Reading mutations in a minibinder against ribosomal protein bL21

The target is large ribosomal subunit protein bL21: MYAVIATGGKQYKVQEGDAIYVEKIAAEVDSTIELNEVLAVSKEDGLVLGKPVVEGAKVVAKVEAQGKSKKIIVFKYKRKKDYRRKRGHRQAYTKLVIEKIQA

The starting design is a helical minibinder of 88 residues: GPRRVARRLSELAYRDADELVREIKAAEKSGVERIHRKHRRIFAENYREARRLEAMGSEEAKRLAGYFRNMLDFAYEWMEKQLEKKAQ

The site spans several target strands and their adjoining loops. Binder helix 3 lies across a largely nonpolar patch that includes target V4, A40, L47 and L49, with target Q11, K13 and E44 offering polar partners around it. Binder helix 1 meets target L47, L49 and K51. Every structure here is computed, and every verdict on binding comes from a prediction rather than a measurement.

Q: Trial 1 makes Y67→Q, A75→Y and E77→V in helix 3. Binder Y67 touches target Q11 and hydrogen-bonds to the target G9 backbone, A75 meets target L49, and E77 forms a salt bridge with target K13. What happens?

A: Predicted affinity falls sharply, and the start remains the running best. The variant cannot be placed reliably on the target. A tyrosine may be too bulky at position 75, but no single mutation can be blamed.

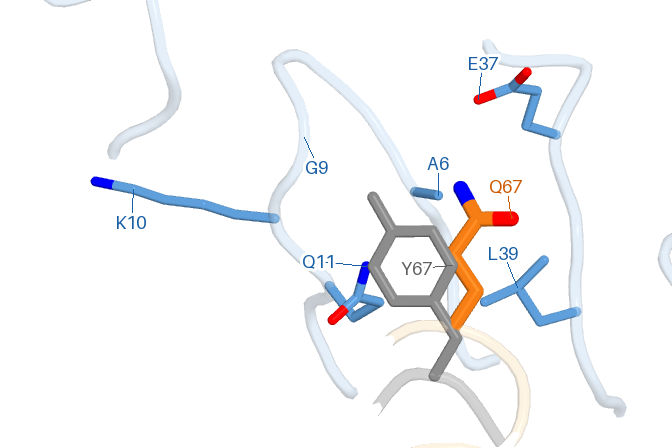
Y67→Q near target A6, G9, K10, Q11, E37 and L39, with the old side chain gray, the new one orange and target residues blue. Here and below, any dashes link polar atoms that lie close in one sampled model; the description keeps to bonds found in a majority of the models.

Q: Trial 2 makes Y67→S alone, removing the ring beside target G9 and Q11. How does it fare?

A: Predicted affinity rises sharply, making this the running best. S67 hydrogen-bonds to target Q11. Binder S10, M71 and W78 gain contacts with target P52, L39 and D45 respectively, while binder Y14 leaves target L49 and N70 sits less snugly against target Q11. The smaller side chain may let both helices settle better in this setting.

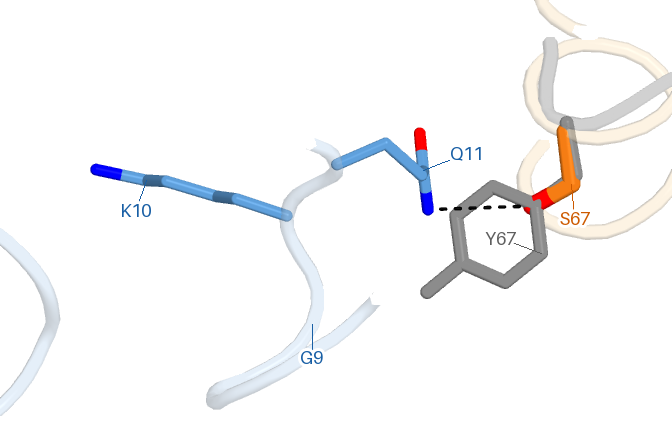
Y67→S beside target G9, K10 and Q11.

Q: In helix 1, binder S10 rests against target K51 and P52. What does S10→Q do in trial 3?

A: Predicted affinity falls, so serine stays. Q10 holds no lasting contact with the target, and binder W78 loses target D45, although Y14 regains target L49. Glutamine is probably too long to nestle against this loop.

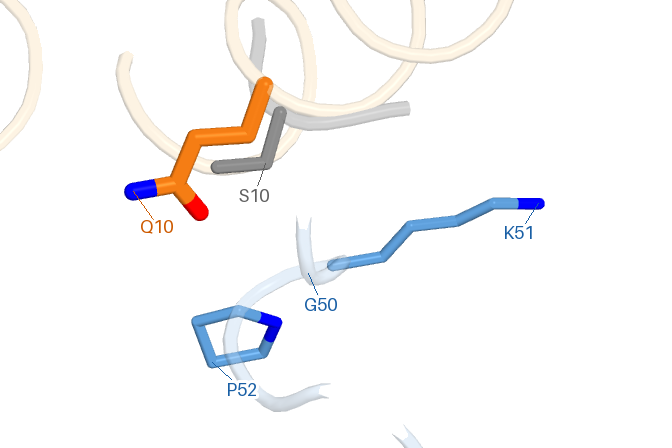
S10→Q beside target G50, K51 and P52.

Q: Trial 4 tries S10→E at the same spot against target K51 and P52. What comes of adding a charge?

A: The result is a large fall in predicted affinity. E10 finds no stable partner despite the nearby lysine. Binder Y14 now reaches target L49 and G50, while A75 loses target L49. Both longer side chains give up the serine's contacts, which suggests that small size matters here.

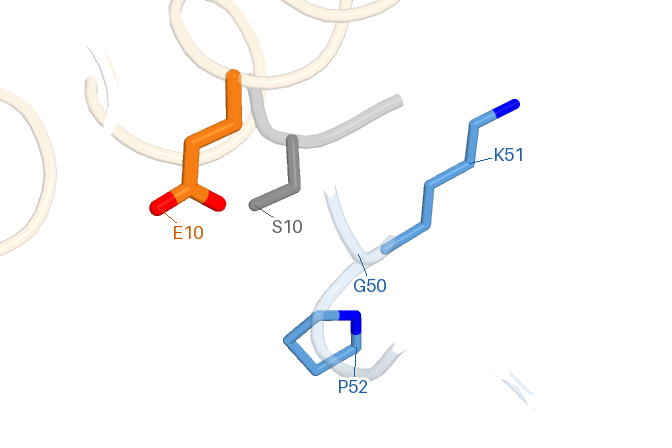
S10→E beside target G50, K51 and P52.

Q: Binder F74 in helix 3 contacts target Y2, A3, V4, K13, A40, V41, S42 and L47. What follows from F74→W in trial 5?

A: Predicted affinity falls steeply, and phenylalanine is kept. No dependable arrangement of the complex emerges. The larger indole ring probably overfills the space among these strands.

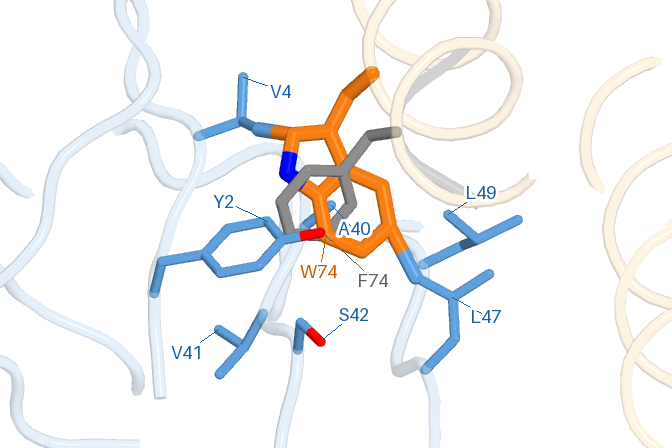
F74→W among target Y2, V4, A40, V41, S42, L47 and L49.

Q: Binder A6 in helix 1 has no consistent contact with the target. How does trial 6, A6→F, turn out?

A: A large rise in predicted affinity makes this the running best. F6 reaches target P52, and binder R63 now meets target G9, while S67 and N70 close in on target Q11. Aromatic rings stack well on proline, so the new ring may anchor this end of helix 1.

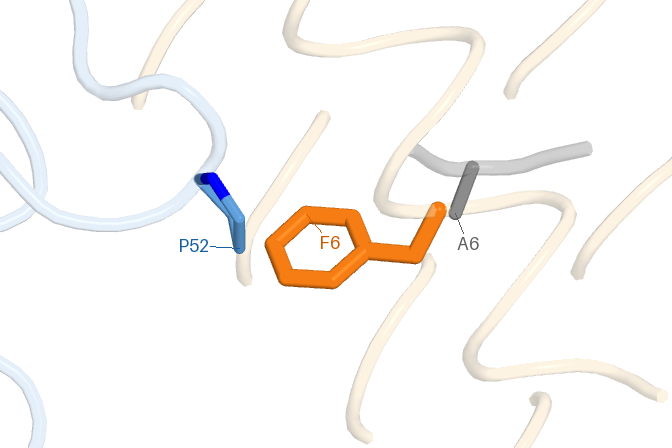
Binder A6→F beside target P52.

Q: Binder W78 in helix 3 lies along target S42, D45, G46 and L47 and hydrogen-bonds to the backbone of target K43 and G46. What does W78→I do in trial 7?

A: Predicted affinity falls a long way, so tryptophan stays. The binder's placement becomes uncertain. Isoleucine has neither the broad ring nor a side-chain hydrogen-bond donor, and this turn of the target may need both.

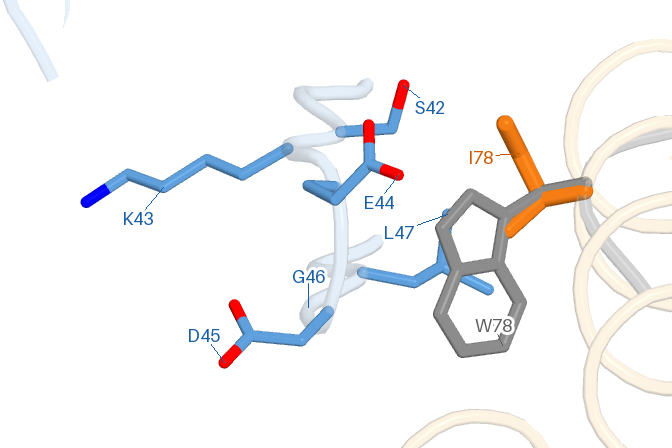
W78→I, laid onto the earlier design's pose, with target S42, K43, E44, D45, G46 and L47.

Q: Trial 8 makes Y14→F in helix 1, where the tyrosine leans on target K51. Does the hydroxyl matter?

A: Predicted affinity is about level, and the running best stands. F14 keeps the contact with target K51, so the hydroxyl seems to add little.

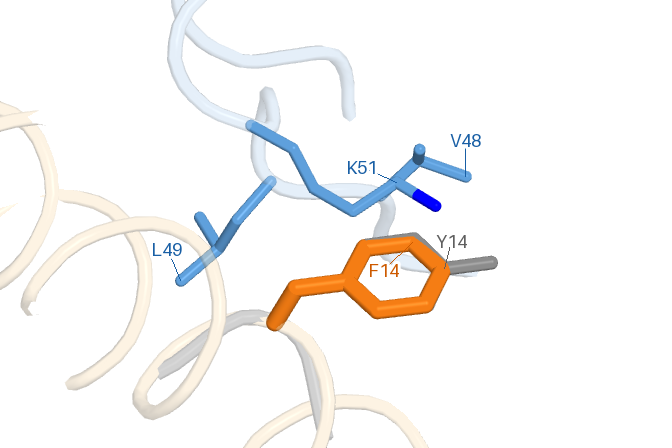
Y14→F near target V48, L49 and K51.

Q: Binder R7 in helix 1 only grazes target K51 and P52. What is the effect of R7→F in trial 9?

A: Predicted affinity falls, and arginine is retained. F7 does contact target P52, but binder N70 loosens against target Q11. A second ring near the proline may shift the binder at a cost elsewhere.

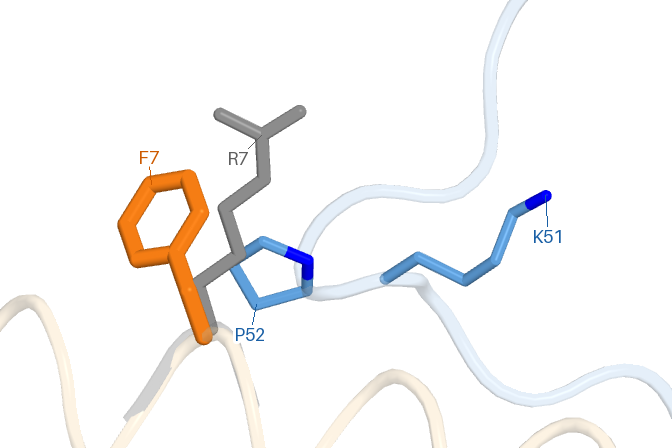
R7→F beside target K51 and P52.

Q: Trial 10 combines R7→W, A17→I and S67→T. Binder R7 skims target K51 and P52, A17 in helix 1 meets target L49, and S67 hydrogen-bonds to target Q11. What results?

A: Predicted affinity falls sharply, and none is kept. W7 reaches target P52, and I17 and T67 preserve the old contacts. Binder Y14 and K25 gain target L49 and D45 respectively, but F6 and S10 lose their hold on the target loop carrying P52. The tryptophan may displace them, though its effect is not isolated.

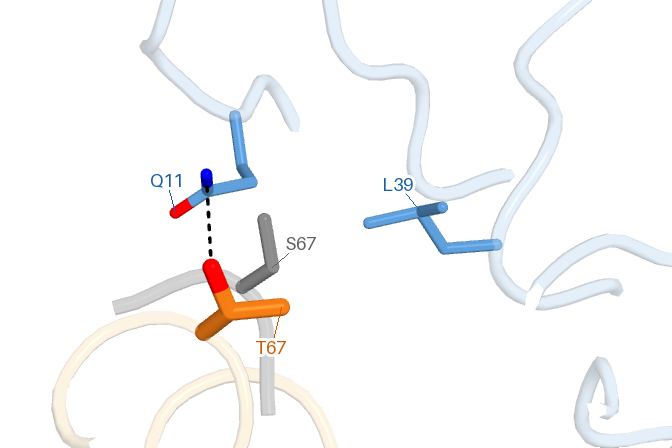
S67→T beside target Q11 and L39.

Q: Trial 11 combines Y14→A, S67→Y and N70→A. Binder Y14 touches target K51, while S67 and N70 both hydrogen-bond to target Q11. What results?

A: Predicted affinity rises, and all three enter the running best. A14 contacts target L49 and K51, A70 touches target Q11, and Y67 spreads over target A6, G9, Q11 and L39. Removing this tyrosine helps in trial 2, so its value seems to depend on its surroundings. The alanines may give it room to lie differently, but the credit belongs to the set.

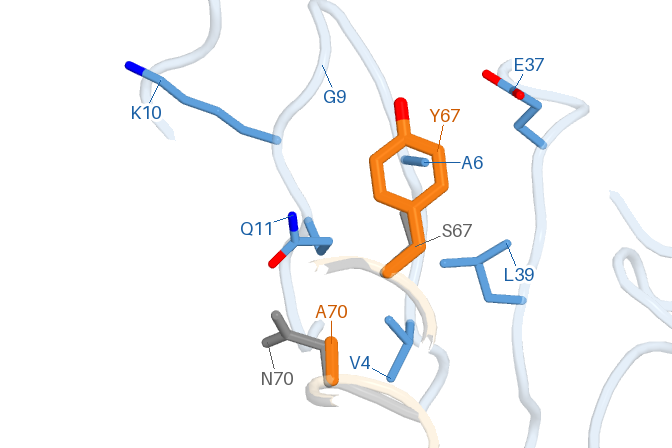
S67→Y and N70→A with target V4, A6, G9, K10, Q11, E37 and L39.

Q: Binder A14 now sits against target L49 and K51. What does A14→F bring in trial 12?

A: Predicted affinity hardly moves, so alanine stays. F14 touches target K51 but not L49. A ring appears to be tolerated here without being useful.

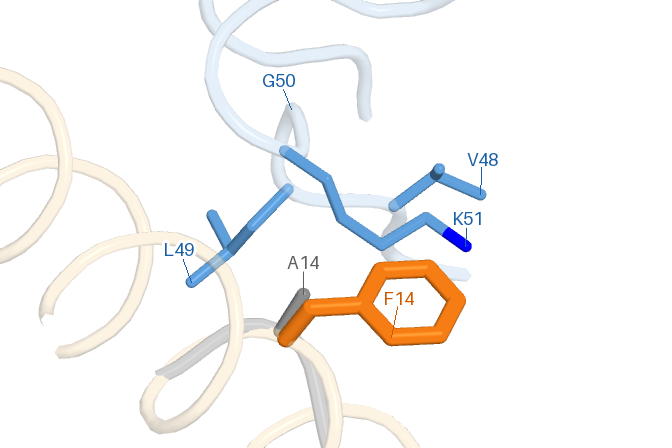
A14→F near target V48, L49, G50 and K51.

Q: Trial 13 makes R7→K, Y67→E and E77→D. Binder R7 brushes target K51 and P52, Y67 covers target A6, G9, Q11 and L39, and E77 pairs with target K13. How does the set fare?

A: There is little change in predicted affinity, and the running best holds. K7 stays peripheral, D77 keeps the salt bridge, and E67 still meets target A6, Q11 and L39. Two swaps conserve charge, and glutamate's carbon chain may replace part of the ring's surface.

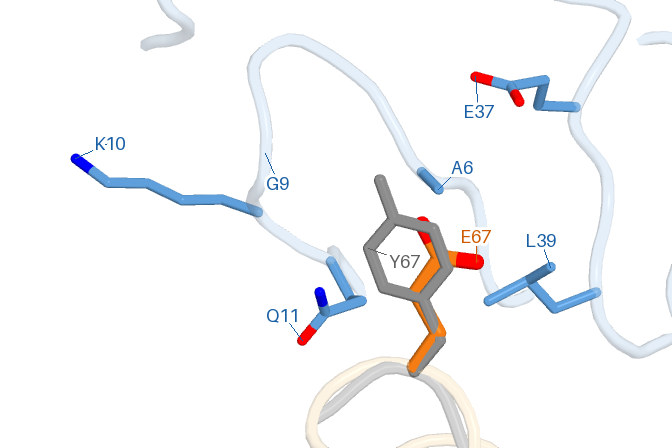
Y67→E near target A6, G9, K10, Q11, E37 and L39.

Q: Trial 14 makes E11→D, F74→N and W78→L. Binder E11 touches target K51, F74 sits among the strands around target V4 and A40, and W78 follows the turn from target S42 to L47. What happens?

A: Predicted affinity falls heavily, and the set is dropped. The modelled complex has no trustworthy geometry. Losing both rings is a plausible cause, consistent with trial 7, but the mutations cannot be separated.

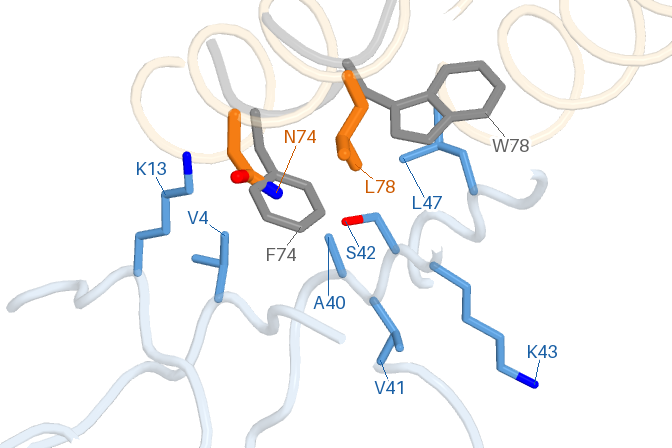
F74→N and W78→L, laid onto the earlier design's pose, with target V4, K13, A40, V41, S42, K43 and L47.

Q: Binder G66 in helix 3 is just within reach of target Q11. What does G66→H do in trial 15?

A: Predicted affinity stays much the same, and glycine remains. H66 scarcely engages target Q11 either, suggesting a position at the rim of the interface.

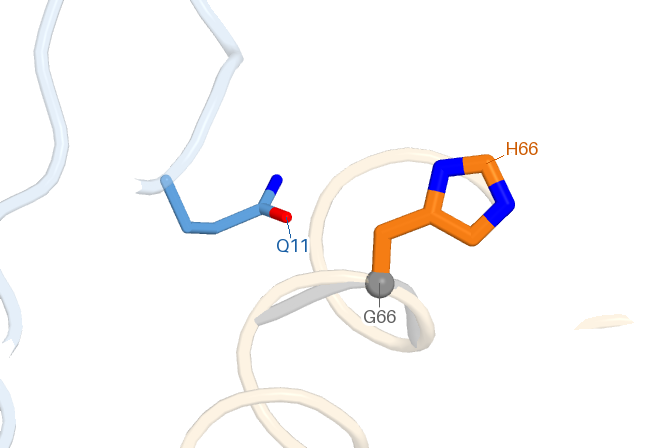
G66→H near target Q11.

Q: Trial 16 makes E77→H, replacing the binder's salt-bridge partner for target K13. What follows?

A: Predicted affinity is essentially unchanged, and glutamate stays. H77 makes no persistent contact. The bridge seems to contribute little, as is common when water competes for surface charges.

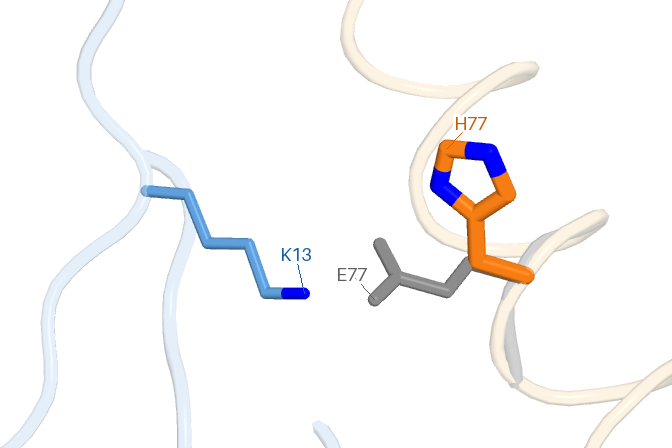
E77→H near target K13.

Q: Binder R63 in helix 3 rests on target G9. How does R63→Q fare in trial 17?

A: The swap leaves predicted affinity about level and is not carried forward. Q63 keeps the contact, which apparently needs no positive charge.

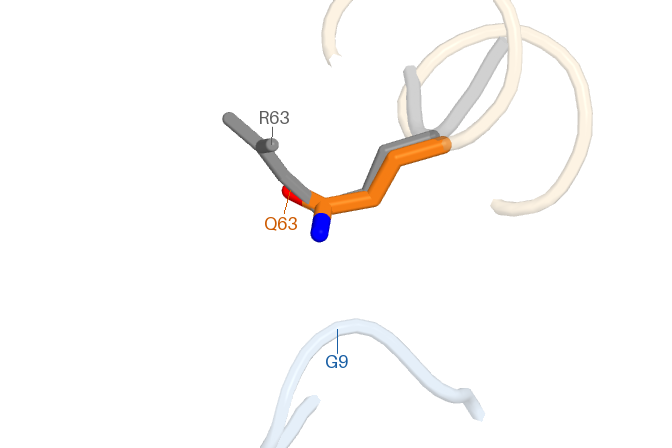
R63→Q beside target G9.

Q: Trial 18 makes F74→E, A75→Q and E77→L. Binder F74 fills the patch around target V4 and A40, A75 meets target L49, and E77 pairs with target K13. What happens?

A: Predicted affinity holds roughly steady, and the running best is unchanged. E74 touches target V4, takes over the salt bridge to target K13 and hydrogen-bonds to target S42. Q75 contacts target L47 and L49, L77 hardly reaches the target, and binder W78 loses target S42. The new contacts may together offset the missing ring.

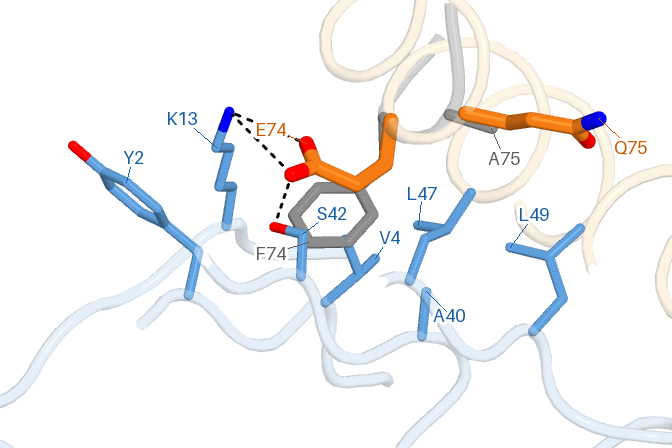
F74→E and A75→Q with target Y2, V4, K13, A40, S42, L47 and L49.

Q: Trial 19 makes E77→Q, turning the acid paired with target K13 into an amide. What is the effect?

A: Predicted affinity shows no clear shift, so E77 remains. Q77 hydrogen-bonds to target K13. As with histidine, the negative charge appears dispensable.

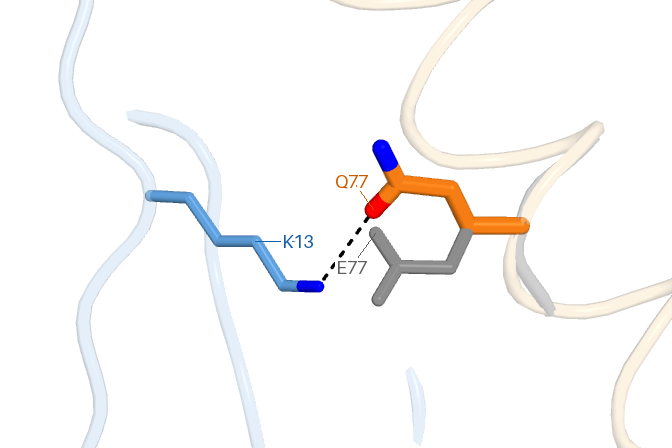
E77→Q beside target K13.

The best design overall comes from trial 11: GPRRVFRRLSELAARDADELVREIKAAEKSGVERIHRKHRRIFAENYREARRLEAMGSEEAKRLAGYFRAMLDFAYEWMEKQLEKKAQ

Its predicted affinity is far above that of the start, and its interface is modelled with confidence. It carries the binder mutations A6→F, Y14→A and N70→A, with position 67 back at tyrosine after a spell as serine.

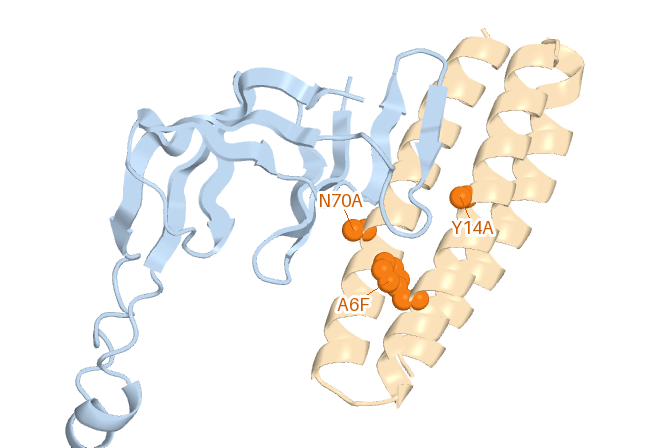
The final complex, with the target pale blue, the binder pale orange and the side chains that differ from the start as orange spheres.

The predictions favor an interface carried by helix 3, with binder W78 along the turn from target S42 to L47 and F74 on the neighboring strands. Isoleucine at 78 and tryptophan at 74 are best avoided. Glutamate at 74 is tolerated in the one combination tried, with Q75 and L77. Facing target Q11, the predictions favor serine over tyrosine at binder position 67 while Y14 and N70 are present, and favor Y67 with A14 and A70 further still.

On helix 1, they favor an aromatic ring at binder position 6 against target P52 and a small residue such as serine at 10. They disfavor long polar side chains at 10 and another aromatic ring at 7. Binder positions 14, 63, 66 and 77 accept the single substitutions tried with little change in predicted affinity.